Mutations in an antibody Fv modeled against a DUF2536 domain-containing protein

Target, DUF2536 domain-containing protein (residues unprefixed): MSIQLERIEDKVECFEATSFKELEQRINEKIDVNKALLLEVAQVNHHVYPHFKTGQPIYTAVVHFKAKQL

Starting Fv (heavy chain H:, light chain L:, each numbered sequentially): VH: EVQLVESGGGVVQPGGSLRLSCAASGFTFSKYPMHWVRQAPGKGLEWVSVIFRDGFNIYYADSVKGRFSISRDDSKNSLYLQMNSLRTEDTALYYCAKGGSFKGDSDYSAKLAMAVWGQGTTVTVSS VL: QSVLTQPPSASGTPGQRVTISCSGSSSRLGLLPVNWYQQLPGTAPKLLIYSNNKRPSGVPDRFSGSKSGTSASLAISGLQSEDEADYYCAANHYKTFYVFGGGTKLTVL

This is the structural model for those sequences.
């Protein structure tokens, strides 16, 4: 007889926004959503770079969400 | 008074499309996740989809993924469900539901509880 | 098949205490909050309990929820004829995001 266990795996999510305020809001919303799925922030990496056409700043983040231990 | 009124249901052939609407009033629509839930005749509740307040976090039940598209228009206080490639098993009463607003409780899991429901709009898929 | 299993029916007489169970198939359900919904005949569902054991405003305190391990329970004390309804548990789920149990038809005898 085998036992099958459901397992929540880590995930990485990427964000792109046109302002720090927007970036923060989107990340915080995803943090809240992911708490309901037993995921928590492990790491945040952030970069700003100019848009290749307009030169306007593009705010980006890569967030690693790790699965909570049972 | 919080109210949710669904519309757009009807009779359609298999393979057809319908667009459901949910008109919301009595609360700040843009601050809450919104859900669609359906109930086939004589059957239980089946969660269909949610769209979060940011408009980017969208989830679907496996049974409708790829065929249904949820959207919201905060300027019109309206929630939508575009249903394509309809099947007979999609026949159901479709409810719109609002996420929770509970004093002193900021946990997003509580906000996902469906605190207010509309009365539903009927979709019948038959040949 | 629902991830959340409920008995298809339950019954009691006025004044009694009735419990309705909701069981998950996974140990991870023990970490996820459970909600309960009441559906009176011919009406839309109504949120009865959220976050395992909390009552929204307007829900009588004779309705209570509890959770132990992968099992949740709705208790109705002082059973009344108007409690005759379908009851659904629900929870967040990591794959499908949100799921309802199959529902329990409560009959008041």

All structures were modeled, and every binding outcome was a prediction drawn from the modeled interface, not a measurement.

1. The first candidate changed R to K at position H:53, in CDR-H2 of a starting template that had no reliable pose. It was predicted to be a comparable hit. The mutation kept the positive charge, and the pose remained unresolved.

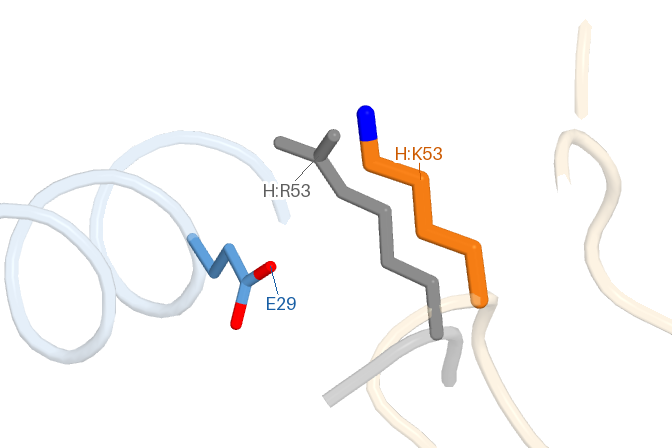
R to K at H:53 near target E29, with the old side chain gray, the new one orange and target residues blue. Here and below, any dashes link polar atoms that lie close in one sampled model; the text follows the consensus of the predictions, so the two can differ.

2. Y to D at position H:59 was paired with S to K at position L:26 in CDR-L1, neither having defined contacts. The pair appeared detrimental to predicted binding. No dependable pose emerged to explain why.

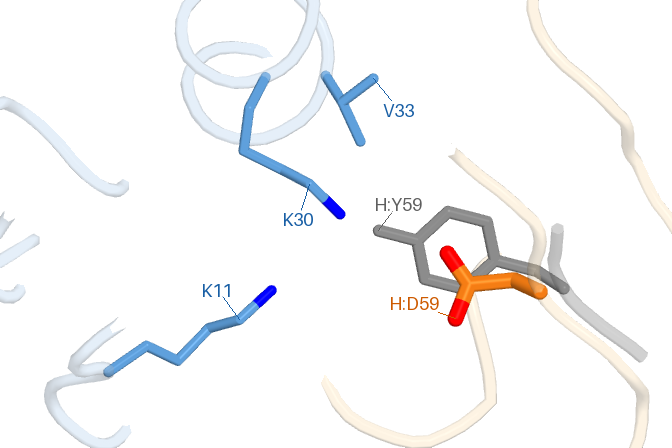
Y to D at H:59, with target K11, K30 and V33.

3. R to F at position H:53 put an aromatic ring in place of a charge on the same template. The modeled interaction lost strength, and its geometry stayed too uncertain to interpret.

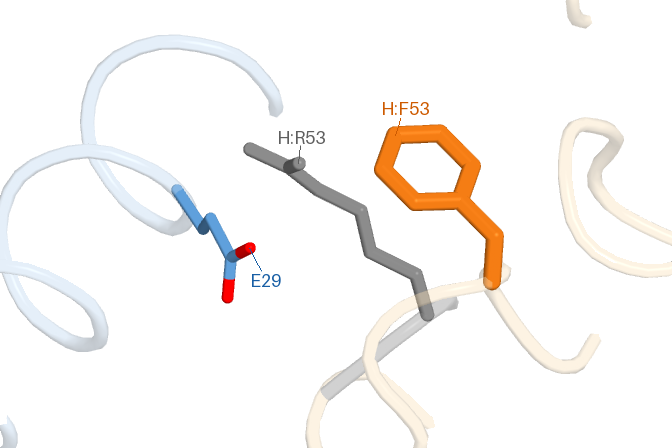
R to F at H:53, with target E29.

4. D to Y at position H:54 and F to I at position H:56 altered two more CDR-H2 residues without assignable contacts. Predictions placed this candidate far above the template, which it replaced. A defined pose emerged, with H:Y54 against Q25 and E29 and H:I56 against R26, all helical target residues. Removing an acid near E29 may have helped, although the mutations were not separated.

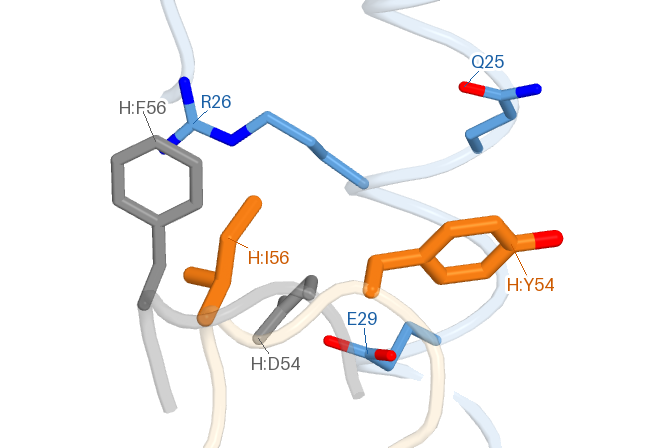
D to Y at H:54 and F to I at H:56, with target Q25, R26 and E29.

5. Y to F at position H:54 removed the hydroxyl from the ring lying on Q25 and E29. The candidate was a stronger predicted hit and became the template. H:F54 kept both contacts and added R26, suggesting that the site rewarded packing along these long side chains and needed no hydroxyl.

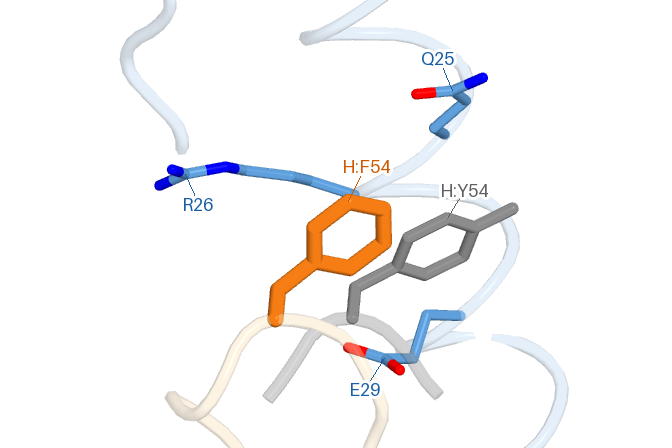
Y to F at H:54, with target Q25, R26 and E29.

6. N to T at position H:57 replaced an amide that hydrogen-bonded to E29 and K30 and rested on V33. The mutation appeared severely detrimental to modeled binding. The pose became unreliable, perhaps because the shorter, branched threonine could not bridge both charged residues.

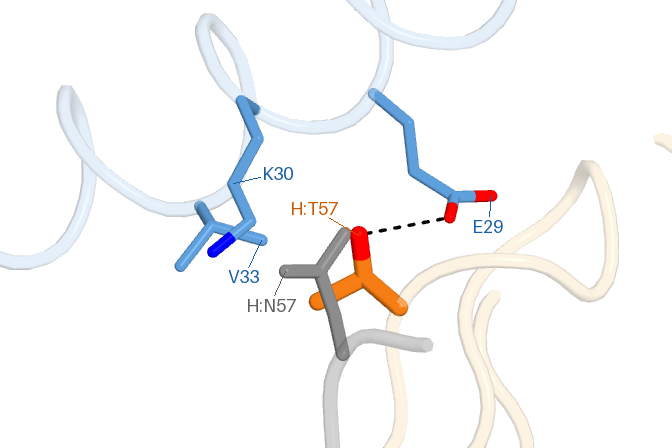
N to T at H:57, with target E29, K30 and V33.

7. F to R at position H:52 was combined with H to Y at position L:93 in CDR-L3. H:F52 had packed against E29 and V33, while L:H93 only grazed L37. The predicted interaction lost much of its strength. No credible pose remained; a charge beside nonpolar V33 was a plausible cause, but neither mutation was tested alone.

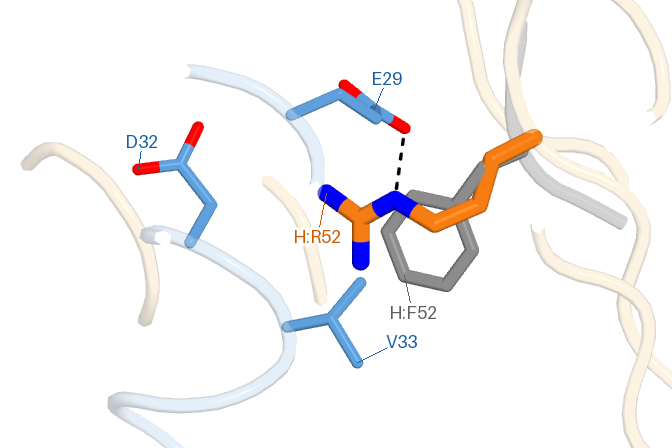
F to R at H:52, with target E29, D32 and V33.

8. N to K at position L:92 lengthened a residue in contact with A36. Predictions put the candidate level with the template, which was retained. L:K92 also reached L37, and the pose shifted. H:R53 gained a salt bridge to D32 while H:K111 lost one, so gains and losses may have canceled.

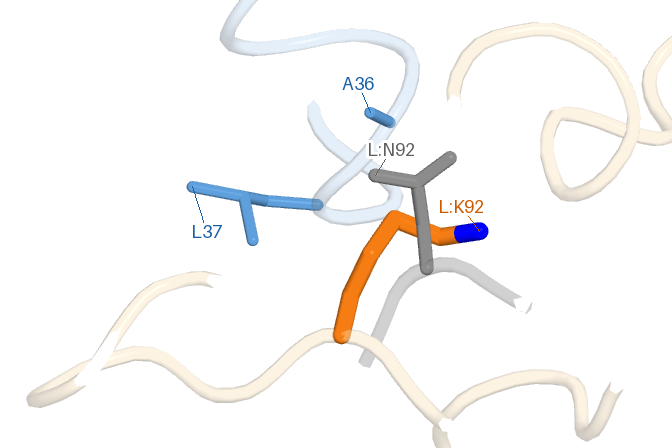
N to K at L:92, with target A36 and L37.

9. F to D at position H:54 accompanied N to P at position L:92. The old residues had touched Q25, R26 and E29, and A36, respectively. This was a far weaker predicted hit. L:P92 still met A36, but H:D54 put a negative charge beside E29. Although H:R53 gained a salt bridge to E29, H:N57 lost its hydrogen bond there and H:I56 left R26. Repulsion probably contributed, though an effect of the proline could not be excluded.

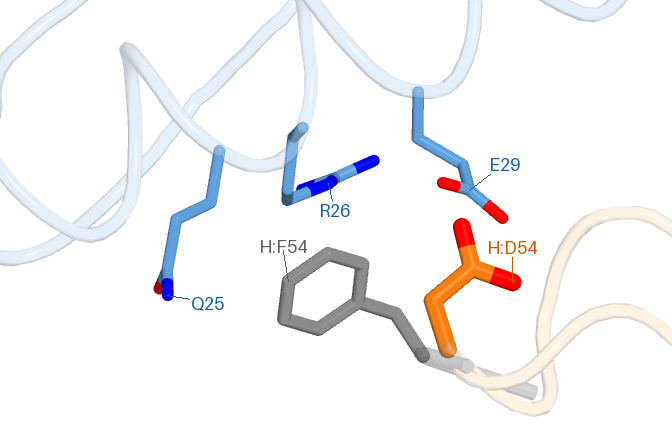
F to D at H:54, with target Q25, R26 and E29.

10. S to G at position L:26 and L to F at position L:32 changed residues that, respectively, brushed E6 and packed against A36 and L38. Together they appeared detrimental to predicted binding. L:G26 made no consistent contact, and L:F32 gained no new partners. The contacts did not clearly explain the decline.

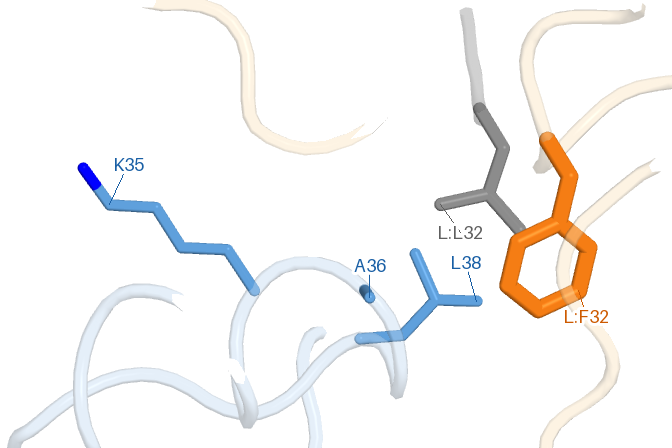
L to F at L:32, with target K35, A36 and L38.

11. F to M at position H:52 and R to I at position H:53 replaced a ring on E29 and V33 and a residue whose backbone hydrogen-bonded to E29. The modeled interaction weakened. Those contacts survived, although H:N57 traded packing on V33 for K30. Losing either the rigid ring or a positive charge near acidic residues could have been responsible.

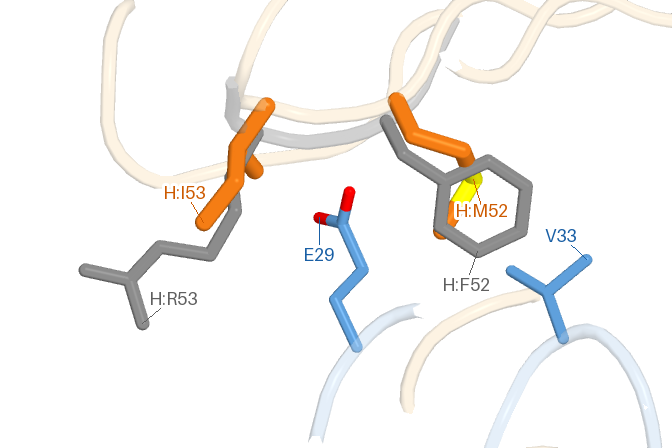
F to M at H:52 and R to I at H:53, with target E29 and V33.

12. L to R at position L:31 was paired with Y to I at position L:94. L:L31 had contacted L38 and L70, while L:Y94 had packed against E6 and I8 and hydrogen-bonded to E6, all in target loops. Predictions placed the candidate above the template, and both mutations were carried forward. L:R31 hydrogen-bonded to the K68 backbone, and L:I94 kept only the packing. The pose shifted, bringing H:F52 onto D32 and handing the D32 salt bridge from H:K111 to H:R53. Similar changes had brought no gain in candidate 8, so the cause remained uncertain.

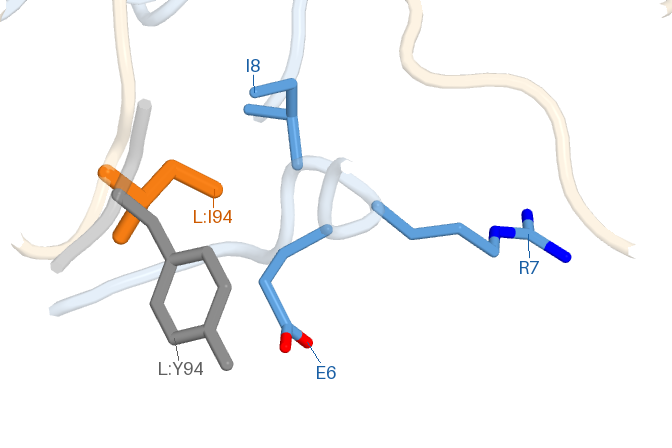
Y to I at L:94, with target E6, R7 and I8 and the old binder superimposed on the new pose.

13. N to T at position H:57 was combined with R to A at position L:31. The old side chains had hydrogen-bonded to E29 and K30, and to the K68 backbone, respectively. The candidate was a much weaker predicted hit. H:T57 held E29 and V33 but lost K30, and L:A31 only skimmed L38 and L70. Candidate 6 pointed to the threonine as the likelier cause.

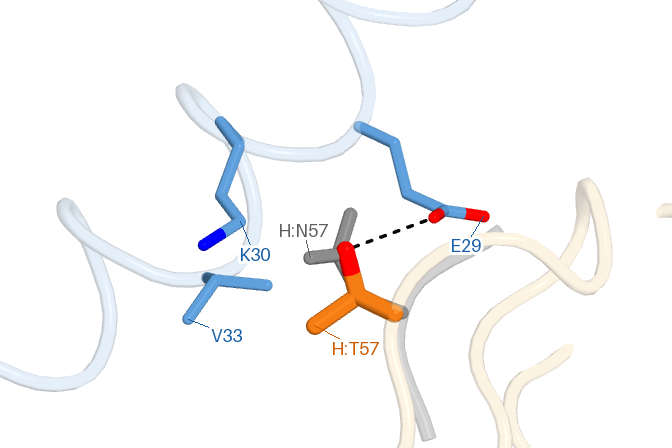
N to T at H:57, with target E29, K30 and V33.

14. F to L at position L:97 reduced a CDR-L3 side chain lying against L37. The mutation appeared beneficial to predicted binding and entered the template. L:L97 kept the same partner, so the contacts alone did not explain the gain; a smaller aliphatic group may simply have fitted better.

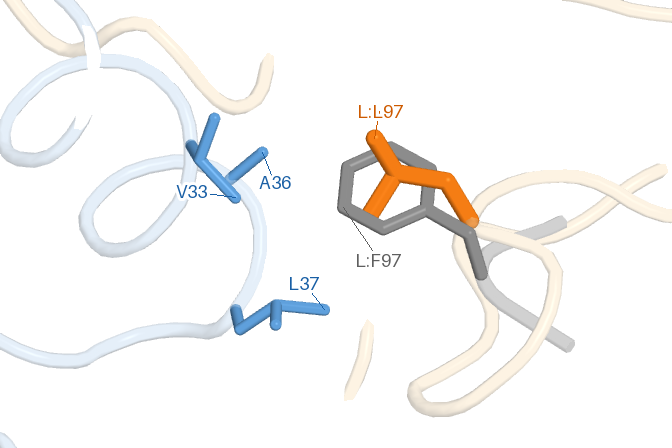
F to L at L:97, with target V33, A36 and L37.

15. R to V at position L:31 replaced a residue that, in this template, rested on L70. The modeled interaction kept its strength, and the template stood. L:V31 packed against I8 instead, suggesting that neither the charge nor the reach of arginine was essential.

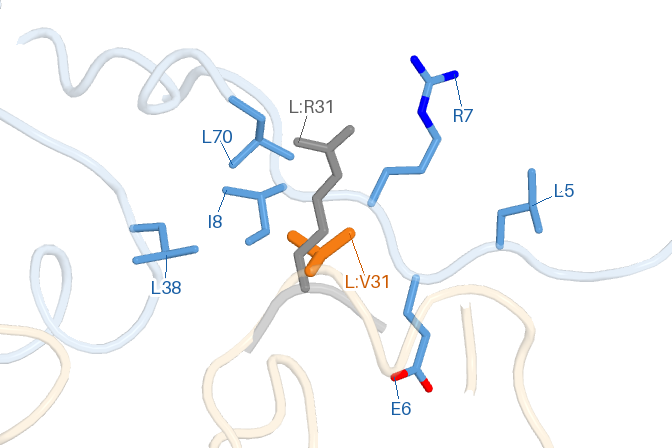
R to V at L:31, with target L5, E6, R7, I8, L38 and L70.

16. N to T at position H:57 was applied alone, where the asparagine still bonded to E29 and K30 and touched V33. Predictions placed it far below the template. H:T57 again kept E29 and V33 but lost the K30 hydrogen bond, supporting the inference that the amide had to span both charged residues.

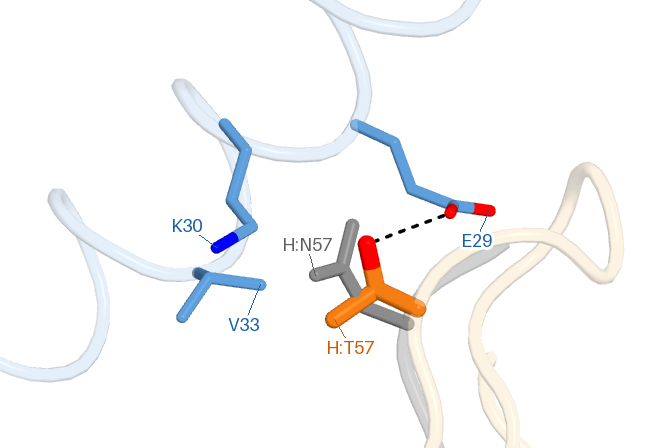
N to T at H:57, with target E29, K30 and V33.

17. I to F at position H:56 was paired with R to V at position L:31. H:I56 had packed against Q25, R26 and E29, with a backbone hydrogen bond to E29, and L:R31 had touched L70. The candidate was a comparable predicted hit and was not adopted. H:F56 preserved those contacts, while L:V31 met I8, L38 and L70. This tolerance suggested that the gain in candidate 4 owed more to H:54 than to H:56.

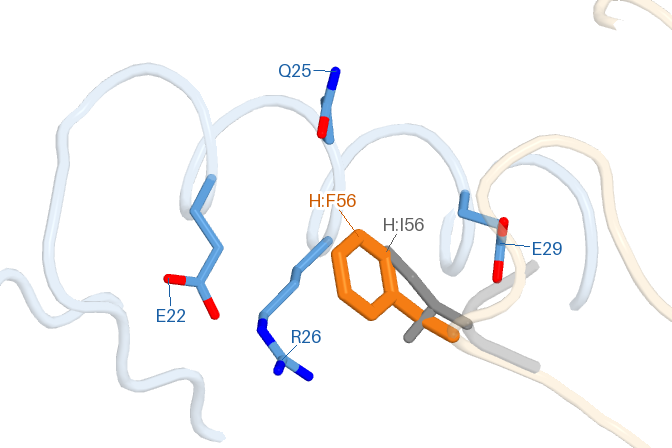
I to F at H:56, with target E22, Q25, R26 and E29.

The best design was candidate 14, which carried H:F54, H:I56, L:R31, L:I94 and L:L97. It had a confidently modeled interface and was predicted to bind far better than the start.

Final sequence: VH: EVQLVESGGGVVQPGGSLRLSCAASGFTFSKYPMHWVRQAPGKGLEWVSVIFRFGINIYYADSVKGRFSISRDDSKNSLYLQMNSLRTEDTALYYCAKGGSFKGDSDYSAKLAMAVWGQGTTVTVSS VL: QSVLTQPPSASGTPGQRVTISCSGSSSRLGRLPVNWYQQLPGTAPKLLIYSNNKRPSGVPDRFSGSKSGTSASLAISGLQSEDEADYYCAANHIKTLYVFGGGTKLTVL

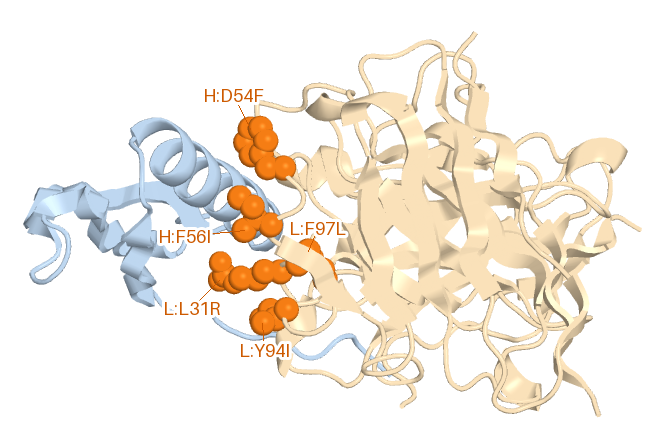
The final complex, with the target pale blue, the binder pale orange and side chains differing from the start as orange spheres.

Overall, the predictions favored CDR-H2 wrapped around target E29, with backbone hydrogen bonds from H:54 through H:57. They favored phenylalanine at H:54 against Q25 and E29, asparagine at H:57 bridging E29 and K30, and a bulky nonpolar residue at H:56. The best design also kept the H:F52 ring on V33 and H:R53 paired with D32. Farther along, CDR-H3 covered K35 and A36, L:R28 paired with E6, and leucines at L:32 and L:97 met the nonpolar patch around L37, with leucine preferred to phenylalanine at L:97. Position L:31 accepted arginine or valine. The predictions most clearly disfavored threonine at H:57 and, on the evidence of paired mutations, an acid at H:54 or replacement of the H:52 ring.